A binder for this MarR family transcriptional regulator has to grip a surface of mixed chemistry. The site combines a threonine-rich N-terminal loop with neighbouring helices and places nonpolar side chains beside lysines and backbone groups, so covering the former means finding partners for the latter or leaving them in water. The binder is a nanobody, numbered sequentially along its chain, as is the target. All structures and binding effects described here are computed, and none is measured.

Target sequence: MTETTTAFLLTHNEMMLTRRALGLEHGNSVNRNHVACHATGSDIEVAGRLEGKGYMVRDPSRDYGSMRVFCVTAAGAKALGKRLPAAFVFTPAIAA

Starting nanobody: EVQLQASGGGLVQAGGSLRLSCAASGRTDSLVAMAWFRQAPGKEREFVTAINLDTGITSYTDSVKGRFTISRDNAKNTVYLEMNSLKPEDTAVYYCATARDLYSSSDNLEDLFDYWGQGTQVTVSS

Here is the predicted structure of the unmutated complex.
Amino acid sequence: MTETTTAFLLTHNEMMLTRRALGLEHGNSVNRNHVACHATGSDIEVAGRLEGKGYMVRDPSRDYGSMRVFCVTAAGAKALGKRLPAAFVFTPAIAA
Amino acid sequence: EVQLQASGGGLVQAGGSLRLSCAASGRTDSLVAMAWFRQAPGKEREFVTAINLDTGITSYTDSVKGRFTISRDNAKNTVYLEMNSLKPEDTAVYYCATARDLYSSSDNLEDLFDYWGQGTQVTVSS
Repeated sequence: MTETTTAFLLTHNEMMLTRRALGLEHGNSVNRNHVACHATGSDIEVAGRLEGKGYMVRDPSRDYGSMRVFCVTAAGAKALGKRLPAAFVFTPAIAA
Repeated sequence: EVQLQASGGGLVQAGGSLRLSCAASGRTDSLVAMAWFRQAPGKEREFVTAINLDTGITSYTDSVKGRFTISRDNAKNTVYLEMNSLKPEDTAVYYCATARDLYSSSDNLEDLFDYWGQGTQVTVSS
């Protein structure tokens, strides 16, 4: 369905990237909270859409080379029916 | 388990307004979205509007944009539907529904929604 509700829902690629960030490729328990996206790859566009929806945030402190790191917000985990454990909550540094 | 109670329906003249409420009870902390659907006699149930309970992002079917407004009160686990400039074609049973997940591989939006209320009748006379 590509109606007006599409901006509301997670696409397949958004779901998959979020699951990868949370370590959910092989199990149902959140065991990490980060994913690295190549600055010129297709995943960076998916991560940007997730960030615009409030489901991911940048963590530039972990960037390396051409890789840009994103973390899932509590809302992002919940959008997949997952609870984000407190140990994995990312709090962005206050920036100027 | 979640129970949904819809209320606020009634009879109103064309051009009038109504406010529907949908209260959720039970295990509500896992809910990510609430929506309104409606079904007119002899027609398939159709999506009207939804709200993301965490972000506040909303969506509306085209025929109600500018006339209907969905809102939430997370402290009461309740969503509201303000219906303005009502038309006879808005006559239907209005159902509220909730979802625990925002991803579905199905083309049918209704499949996203796990729990449904009993509905409330809205009748718009000319």

In the starting model, CDR1 lies against target K78, CDR2 meets F8, Y55 and K78, and CDR3 reaches the stretch from F8 to M15 as well as A79 and L80. Mutations are always in the nanobody. Each design is compared with its parent, the best design up to that point.

## Design 1: CDR1, CDR2 and CDR3

V32T, N52D, D54A and D107S together rank worse than the starting nanobody. In the parent, V32 packs against target K78, D54 forms a salt bridge with that lysine, and N52 rests on target F8 while hydrogen bonding to Y55. D107 has no stable partner. The variant cannot be placed reliably, and no individual mutation can be blamed.

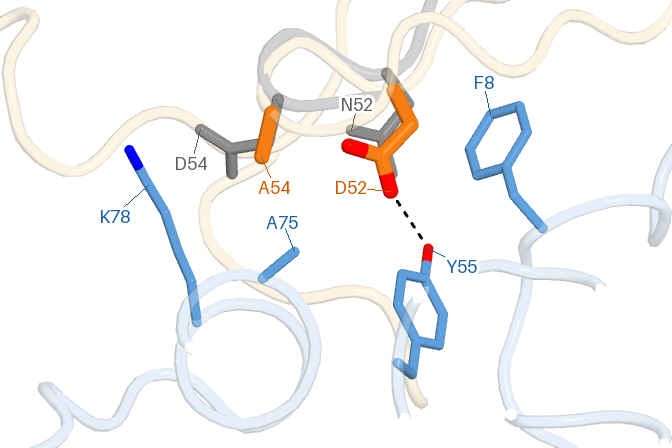
N52D and D54A near target F8, Y55, A75 and K78, with old side chains in gray, new ones in orange and target residues in blue. Only one of the repeated predictions is pictured each time, with dashes for its possible hydrogen bonds; the text goes by what most predictions agree on, which may be fewer bonds.

## Design 2: position 31

L31I leaves predicted binding essentially unchanged, and the parent is kept. In CDR1, L31 hydrogen bonds to target K78 through its backbone, whereas I31 only grazes that residue. Neither this bond nor the exact side-chain shape appears to matter much.

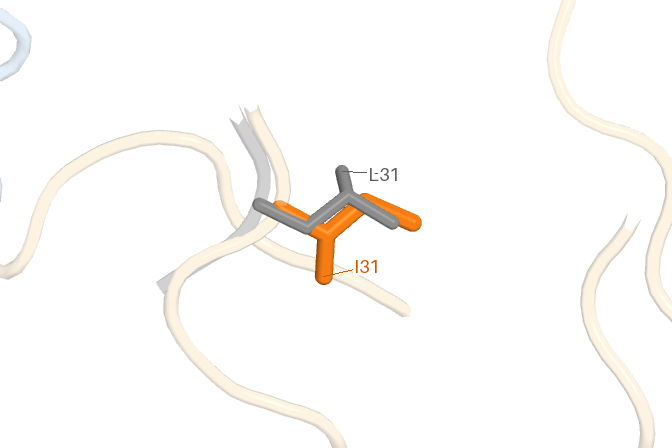
L31I, with no target residue close enough to be drawn.

## Design 3: position 103

Y103S is predicted to bind far more weakly. The CDR3 tyrosine lies across target L10, T11, H12 and M15 and hydrogen bonds to H12; with serine, no dependable pose emerges. Serine retains a hydroxyl but lacks the ring that probably provides both the packing and the reach.

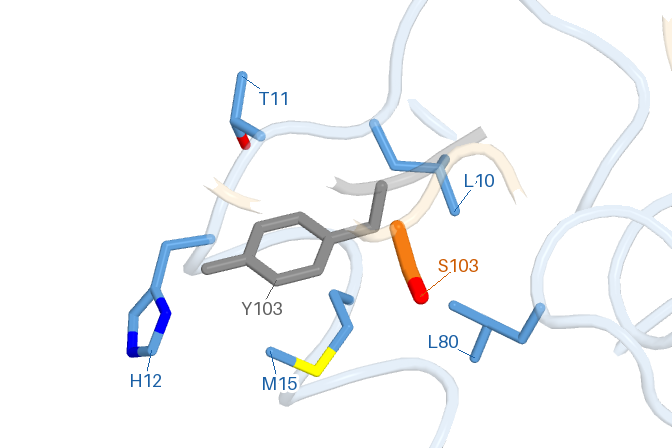
Y103S laid onto the parent's pose, beside target L10, T11, H12, M15 and L80.

## Design 4: positions 33, 57, 101 and 107

The combination of A33G, I57M, D101F and D107N ranks better and becomes the parent. G33 gives up the alanine's contact with target F8, while M57 in CDR2 packs on that ring, which isoleucine had only brushed. In CDR3, F101 covers target L80 and G81, where aspartate packed on L80 alone, and N107 just reaches target M1.

Elsewhere, binder D54 gains contact with target A75, and binder L102 and L112 settle against target L9 as L109 withdraws from it. Better nonpolar coverage is a plausible cause, but the credit belongs to the set.

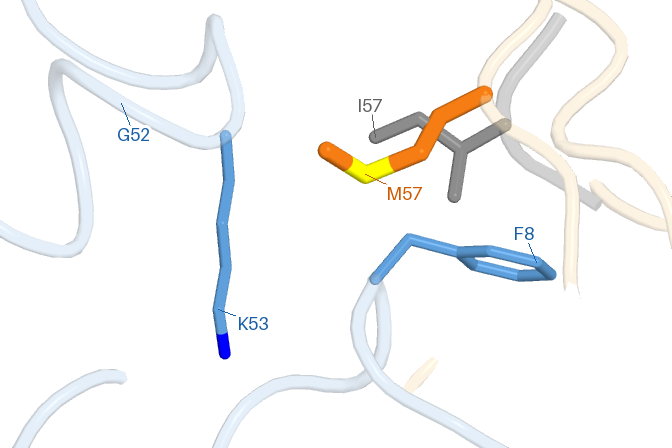
I57M beside target F8, G52 and K53.

## Design 5: position 54

With D54A, predicted binding is improved, and the mutation is carried forward. The CDR2 aspartate packed against target A75 and K78 and formed a salt bridge with the lysine; alanine keeps only the A75 contact. The ion pair may not repay the cost of stripping water from a carboxylate beside a nonpolar residue. The result also suggests that D54A was not what held back design 1, although the background differs.

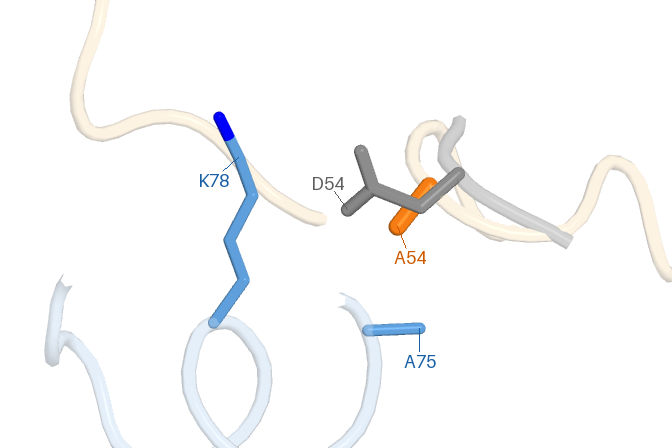
D54A beside target A75 and K78.

## Design 6: position 109

L109F underperforms in silico by a wide margin. The CDR3 leucine skims target T5, T6 and L9, whereas phenylalanine packs on T5, F8 and L9, and binder T55 gains contact with target Y55. However, binder S59 loses a hydrogen bond to the target T5 backbone, and binder L102 leaves target L9. The ring may win its contacts by disturbing the fit of the N-terminal loop.

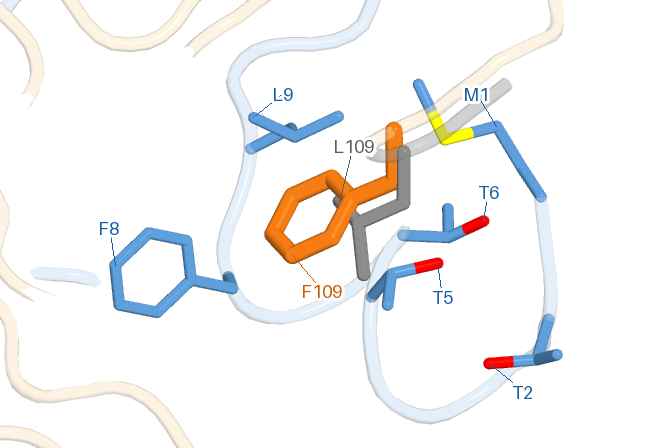
L109F among target M1, T2, T5, T6, F8 and L9.

## Design 7: position 51

I51L ranks far worse. I51 in CDR2 has only marginal contact with target F8, and the leucine variant has no reliable pose, so the contacts do not explain the loss. This position usually faces the nanobody core, where a change in branching could shift the loop.

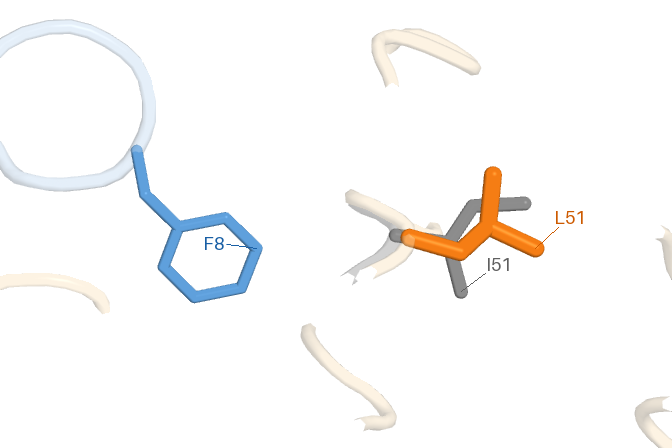
I51L near target F8.

## Design 8: position 57

Predicted binding is sharply reduced by M57I, a return to the starting residue. Methionine packs on target F8, and the isoleucine variant gives no trustworthy placement. A long, flexible chain probably reaches the ring better than a β-branched one. The starting nanobody accommodated isoleucine, so this dependence may reflect the other mutations acquired since.

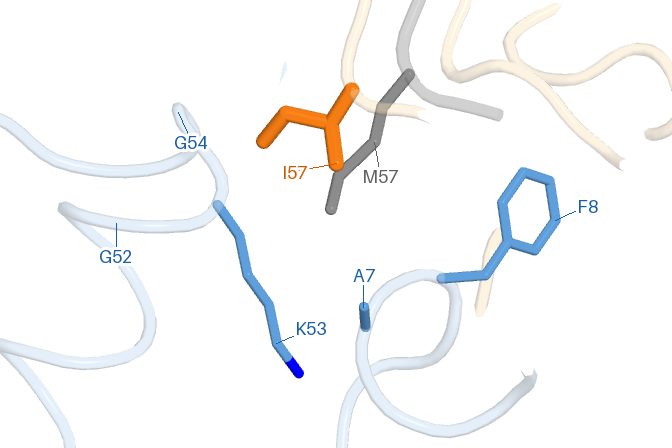
M57I near target A7, F8, G52, K53 and G54.

## Design 9: positions 100, 102, 109 and 112

R100I, L102I, L109I and L112A, all in CDR3, jointly rank far worse. In the parent, L102 packs on target F8, L9 and A79 and pairs its backbone with those of L10 and A79. L112 packs on target L9, while R100 and L109 make only glancing contacts. The variant's pose is uncertain; disrupted packing around L9 is possible, but the effects cannot be separated.

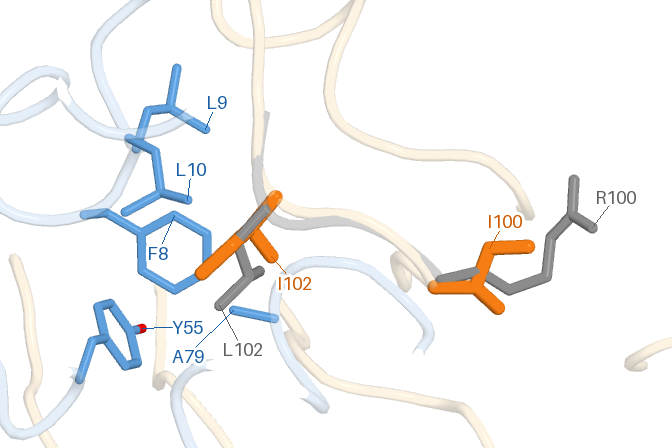
L102I and R100I, with target F8, L9, L10, Y55 and A79.

## Design 10: position 101

F101M is predicted to bind more tightly and gives the next parent. Methionine retains the packing on target L80 and drops that on G81, while binder framework residue F47 gains contact with target T6. A flexible nonpolar chain may fit against L80 more easily than a rigid ring, although the contacts alone do not establish this.

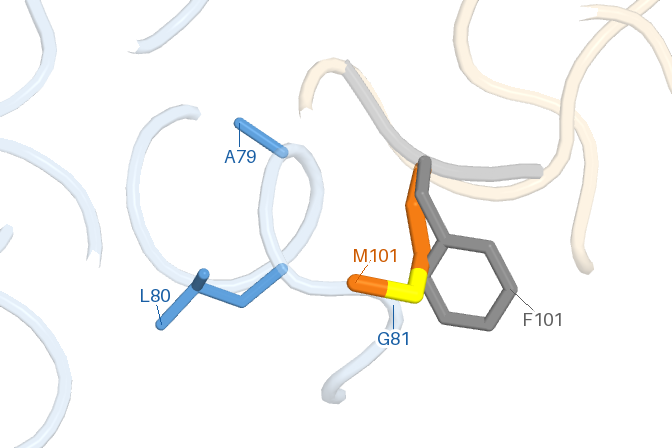
F101M beside target A79, L80 and G81.

## Design 11: positions 57, 101, 107 and 109

A design with M57R, M101V, N107S and L109F strongly underperforms in silico. R57 leaves target F8 and only brushes G52 and K53, and the shorter V101 loses firm packing on target L80. S107 forms a backbone hydrogen bond with target M1, and F109 spreads from target T5 onto M1, F8 and L9. Binder N52 also loses its F8 contact amid other shifts. The gains apparently fail to offset the losses, in line with designs 6 and 8.

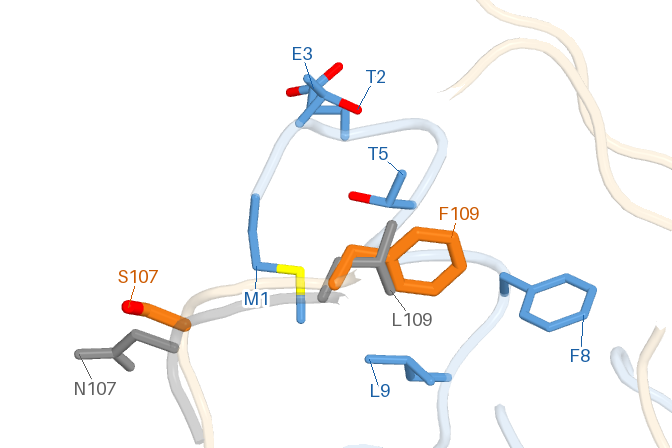
L109F and N107S with target M1, T2, E3, T5, F8 and L9.

## Design 12: position 102

L102Y is predicted to bind much more weakly. Leucine sits among target F8, L9 and A79, with backbone hydrogen bonds to L10 and A79, and the tyrosine variant cannot be positioned with confidence. A rigid ring with a polar tip may be a poor match for this nonpolar space.

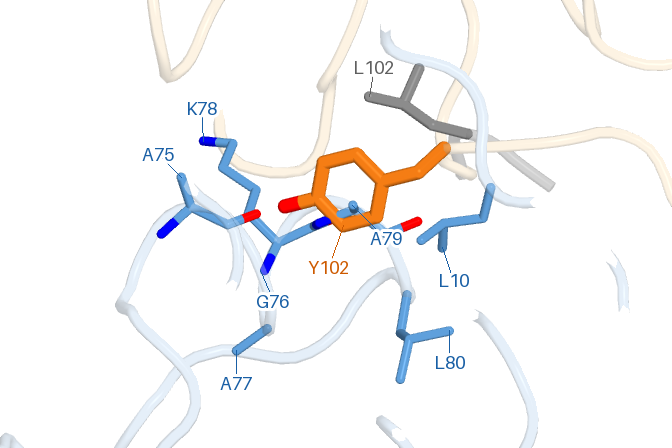
L102Y laid onto the parent's pose, near target L10 and A75 through L80.

## Design 13: position 102

L102V ranks far below the parent. No reliable pose is found to replace the leucine's packing on target F8, L9 and A79. Valine is nonpolar but shorter and branched next to the backbone, so this position appears to select for shape as well as hydrophobicity.

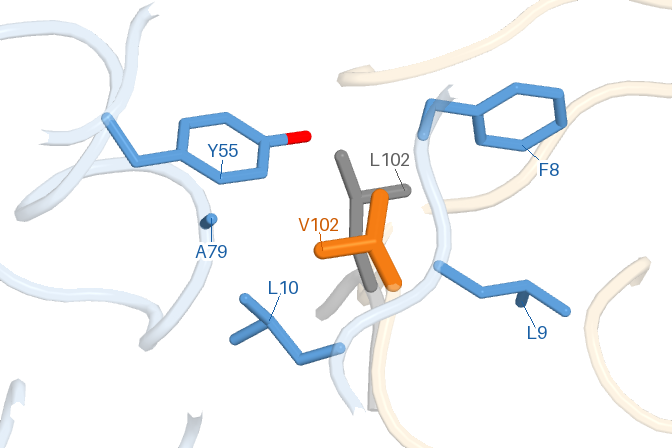
L102V with target F8, L9, L10, Y55 and A79.

## Design 14: positions 101, 102, 103 and 112

M101I, L102W, Y103H and L112Y together greatly reduce predicted binding. W102 preserves the leucine's packing partners and backbone bonds, so a large ring can be modelled here, and Y112 still meets target L9. I101, however, only grazes target L80, and H103 keeps target L10 and M15 but loses T11 and H12, including the hydrogen bond. Binder D29 also loses its backbone bond to target K78. Any of these losses could contribute.

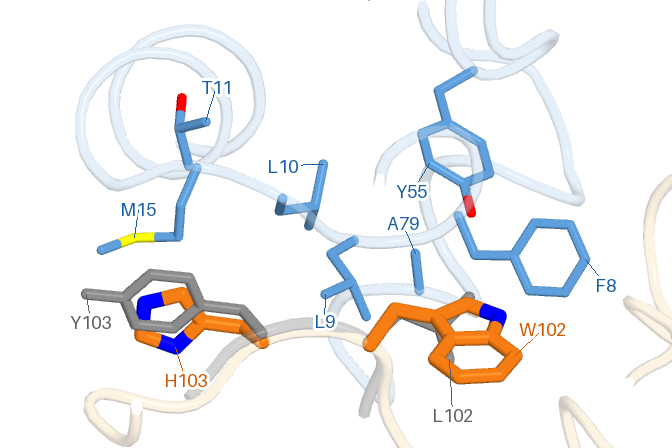
L102W and Y103H with target F8, L9, L10, T11, M15, Y55 and A79.

## Design 15: positions 31, 51, 101 and 103

Combining L31W, I51L, M101F and Y103S gives a far worse rank and no dependable pose. The parent's L31 and I51 touch the target only lightly, while M101 packs on target L80 and Y103 on the surface around target H12. I51L and Y103S were each strongly unfavorable alone, and M101F undoes an improvement, so little can be inferred about L31W.

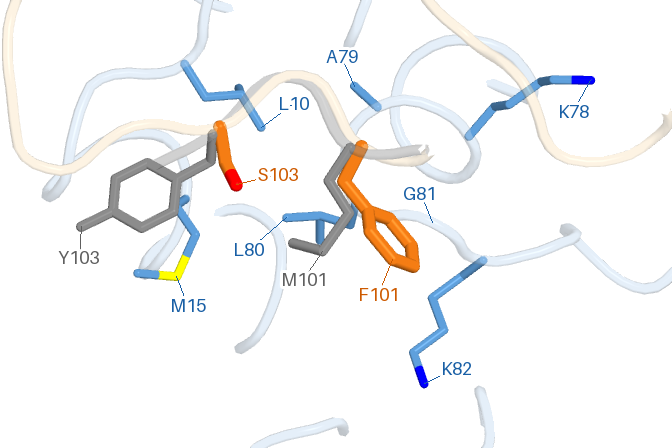
Y103S and M101F laid onto the parent's pose, near target L10, M15 and K78 through K82.

## Design 16: position 104

S104F is predicted to bind more weakly. The CDR3 serine has no persistent target contact, whereas phenylalanine packs on target L9. With no other contacts lost, the interface does not explain the decline; the ring may alter the loop's preferred shape.

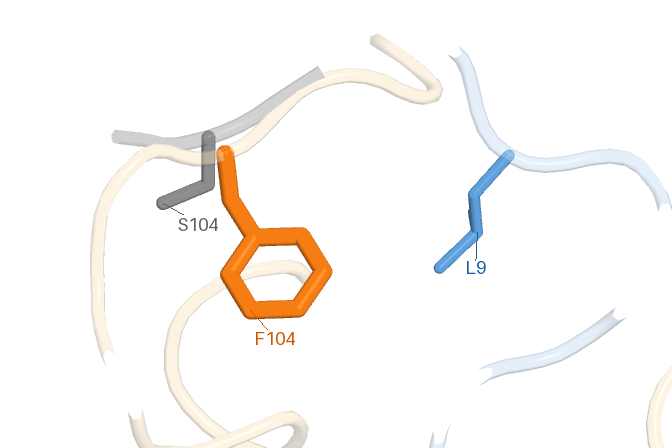
S104F beside target L9.

## Design 17: positions 52, 102, 105 and 106

N52P, L102F, S105A and S106V collectively rank much worse, and the pose becomes uncertain. Neither serine had a stable partner. Proline cannot make the side-chain hydrogen bond from N52 to target Y55, and phenylalanine reshapes the contact that L102 made with target F8, L9 and A79. Either change could be responsible, but neither is isolated.

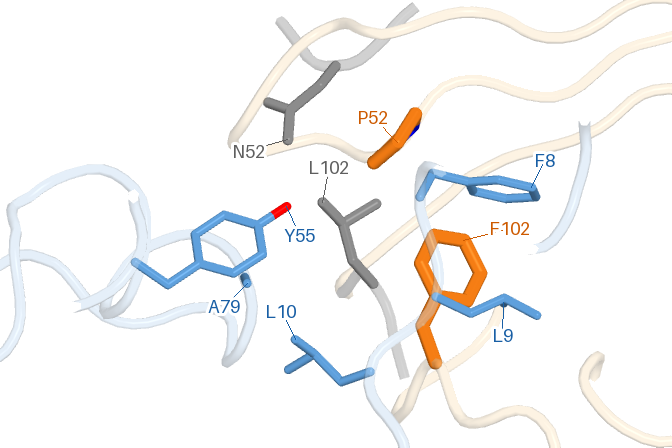
L102F and N52P with target F8, L9, L10, Y55 and A79.

## Design 18: position 52

N52K causes a large drop in predicted binding. Asparagine packs on target F8 and hydrogen bonds to target Y55, whereas the lysine variant has no credible placement. A compact, neutral amide probably suits this spot better than a long cation, consistent with the aspartate and proline variants, though those carried other mutations.

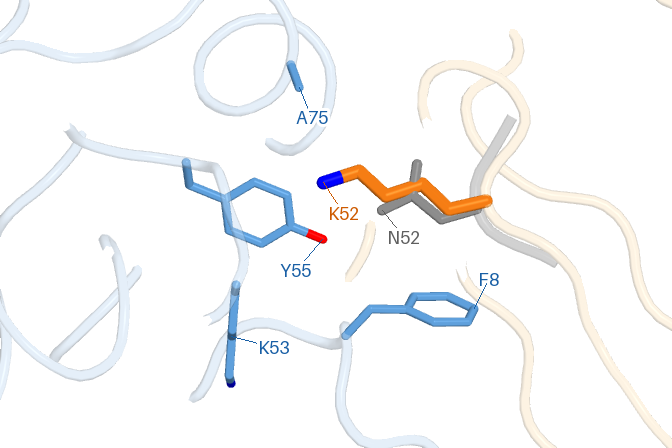
N52K laid onto the parent's pose, near target F8, K53, Y55 and A75.

## Design 19: position 59

S59R underperforms heavily in silico. The CDR2 serine packs on target T6, and arginine meets T4 instead. Binder F47 loses target T6 and binder M57 loses target F8, suggesting that the longer side chain displaces the N-terminal loop.

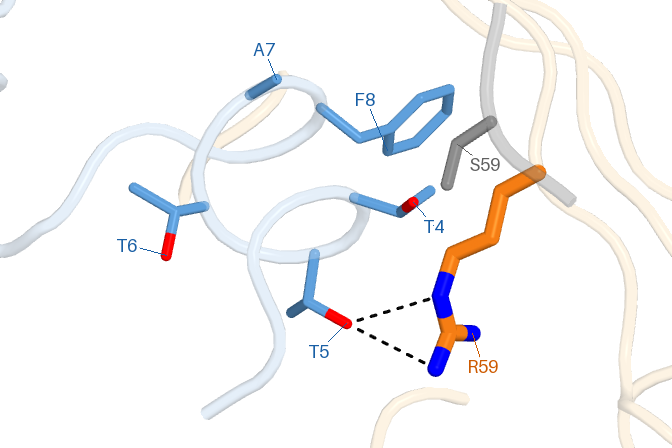
S59R beside target T4 through F8.

## The final design and the target's preferences

Design 10 is the best overall. It carries A33G, D54A, I57M, D101M and D107N, ranks far better than the starting nanobody, and has a confidently predicted interface.

Final nanobody: EVQLQASGGGLVQAGGSLRLSCAASGRTDSLVGMAWFRQAPGKEREFVTAINLATGMTSYTDSVKGRFTISRDNAKNTVYLEMNSLKPEDTAVYYCATARMLYSSSNNLEDLFDYWGQGTQVTVSS

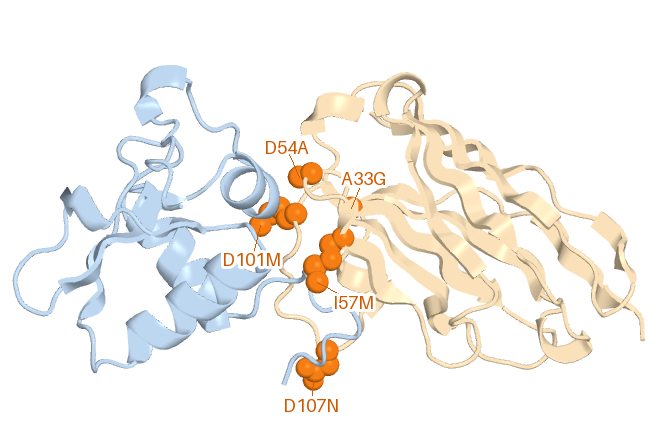
The final complex, with the target in pale blue, the nanobody in pale orange and side chains that differ from the start as orange spheres.

The predictions favor an interface built on binder L102 and Y103. Leucine fits among target F8, L9 and A79 while its backbone pairs with L10 and A79, and tyrosine covers target L10, T11, H12 and M15 with a hydrogen bond to H12. Around them, the preferred binder residues are flexible methionines at 57 and 101, facing target F8 and L80, a neutral asparagine at 52 for target Y55, and a small alanine at 54 against target A75, even at the cost of a salt bridge.

The predictions also favor keeping binder I51 and a small residue at 59. They disfavor shortening 102 or 103, tyrosine at 102, isoleucine at 57, long cations at 52 or 59, and phenylalanine at 104 or 109, where added contact with the target's N-terminal loop comes with weaker predicted binding.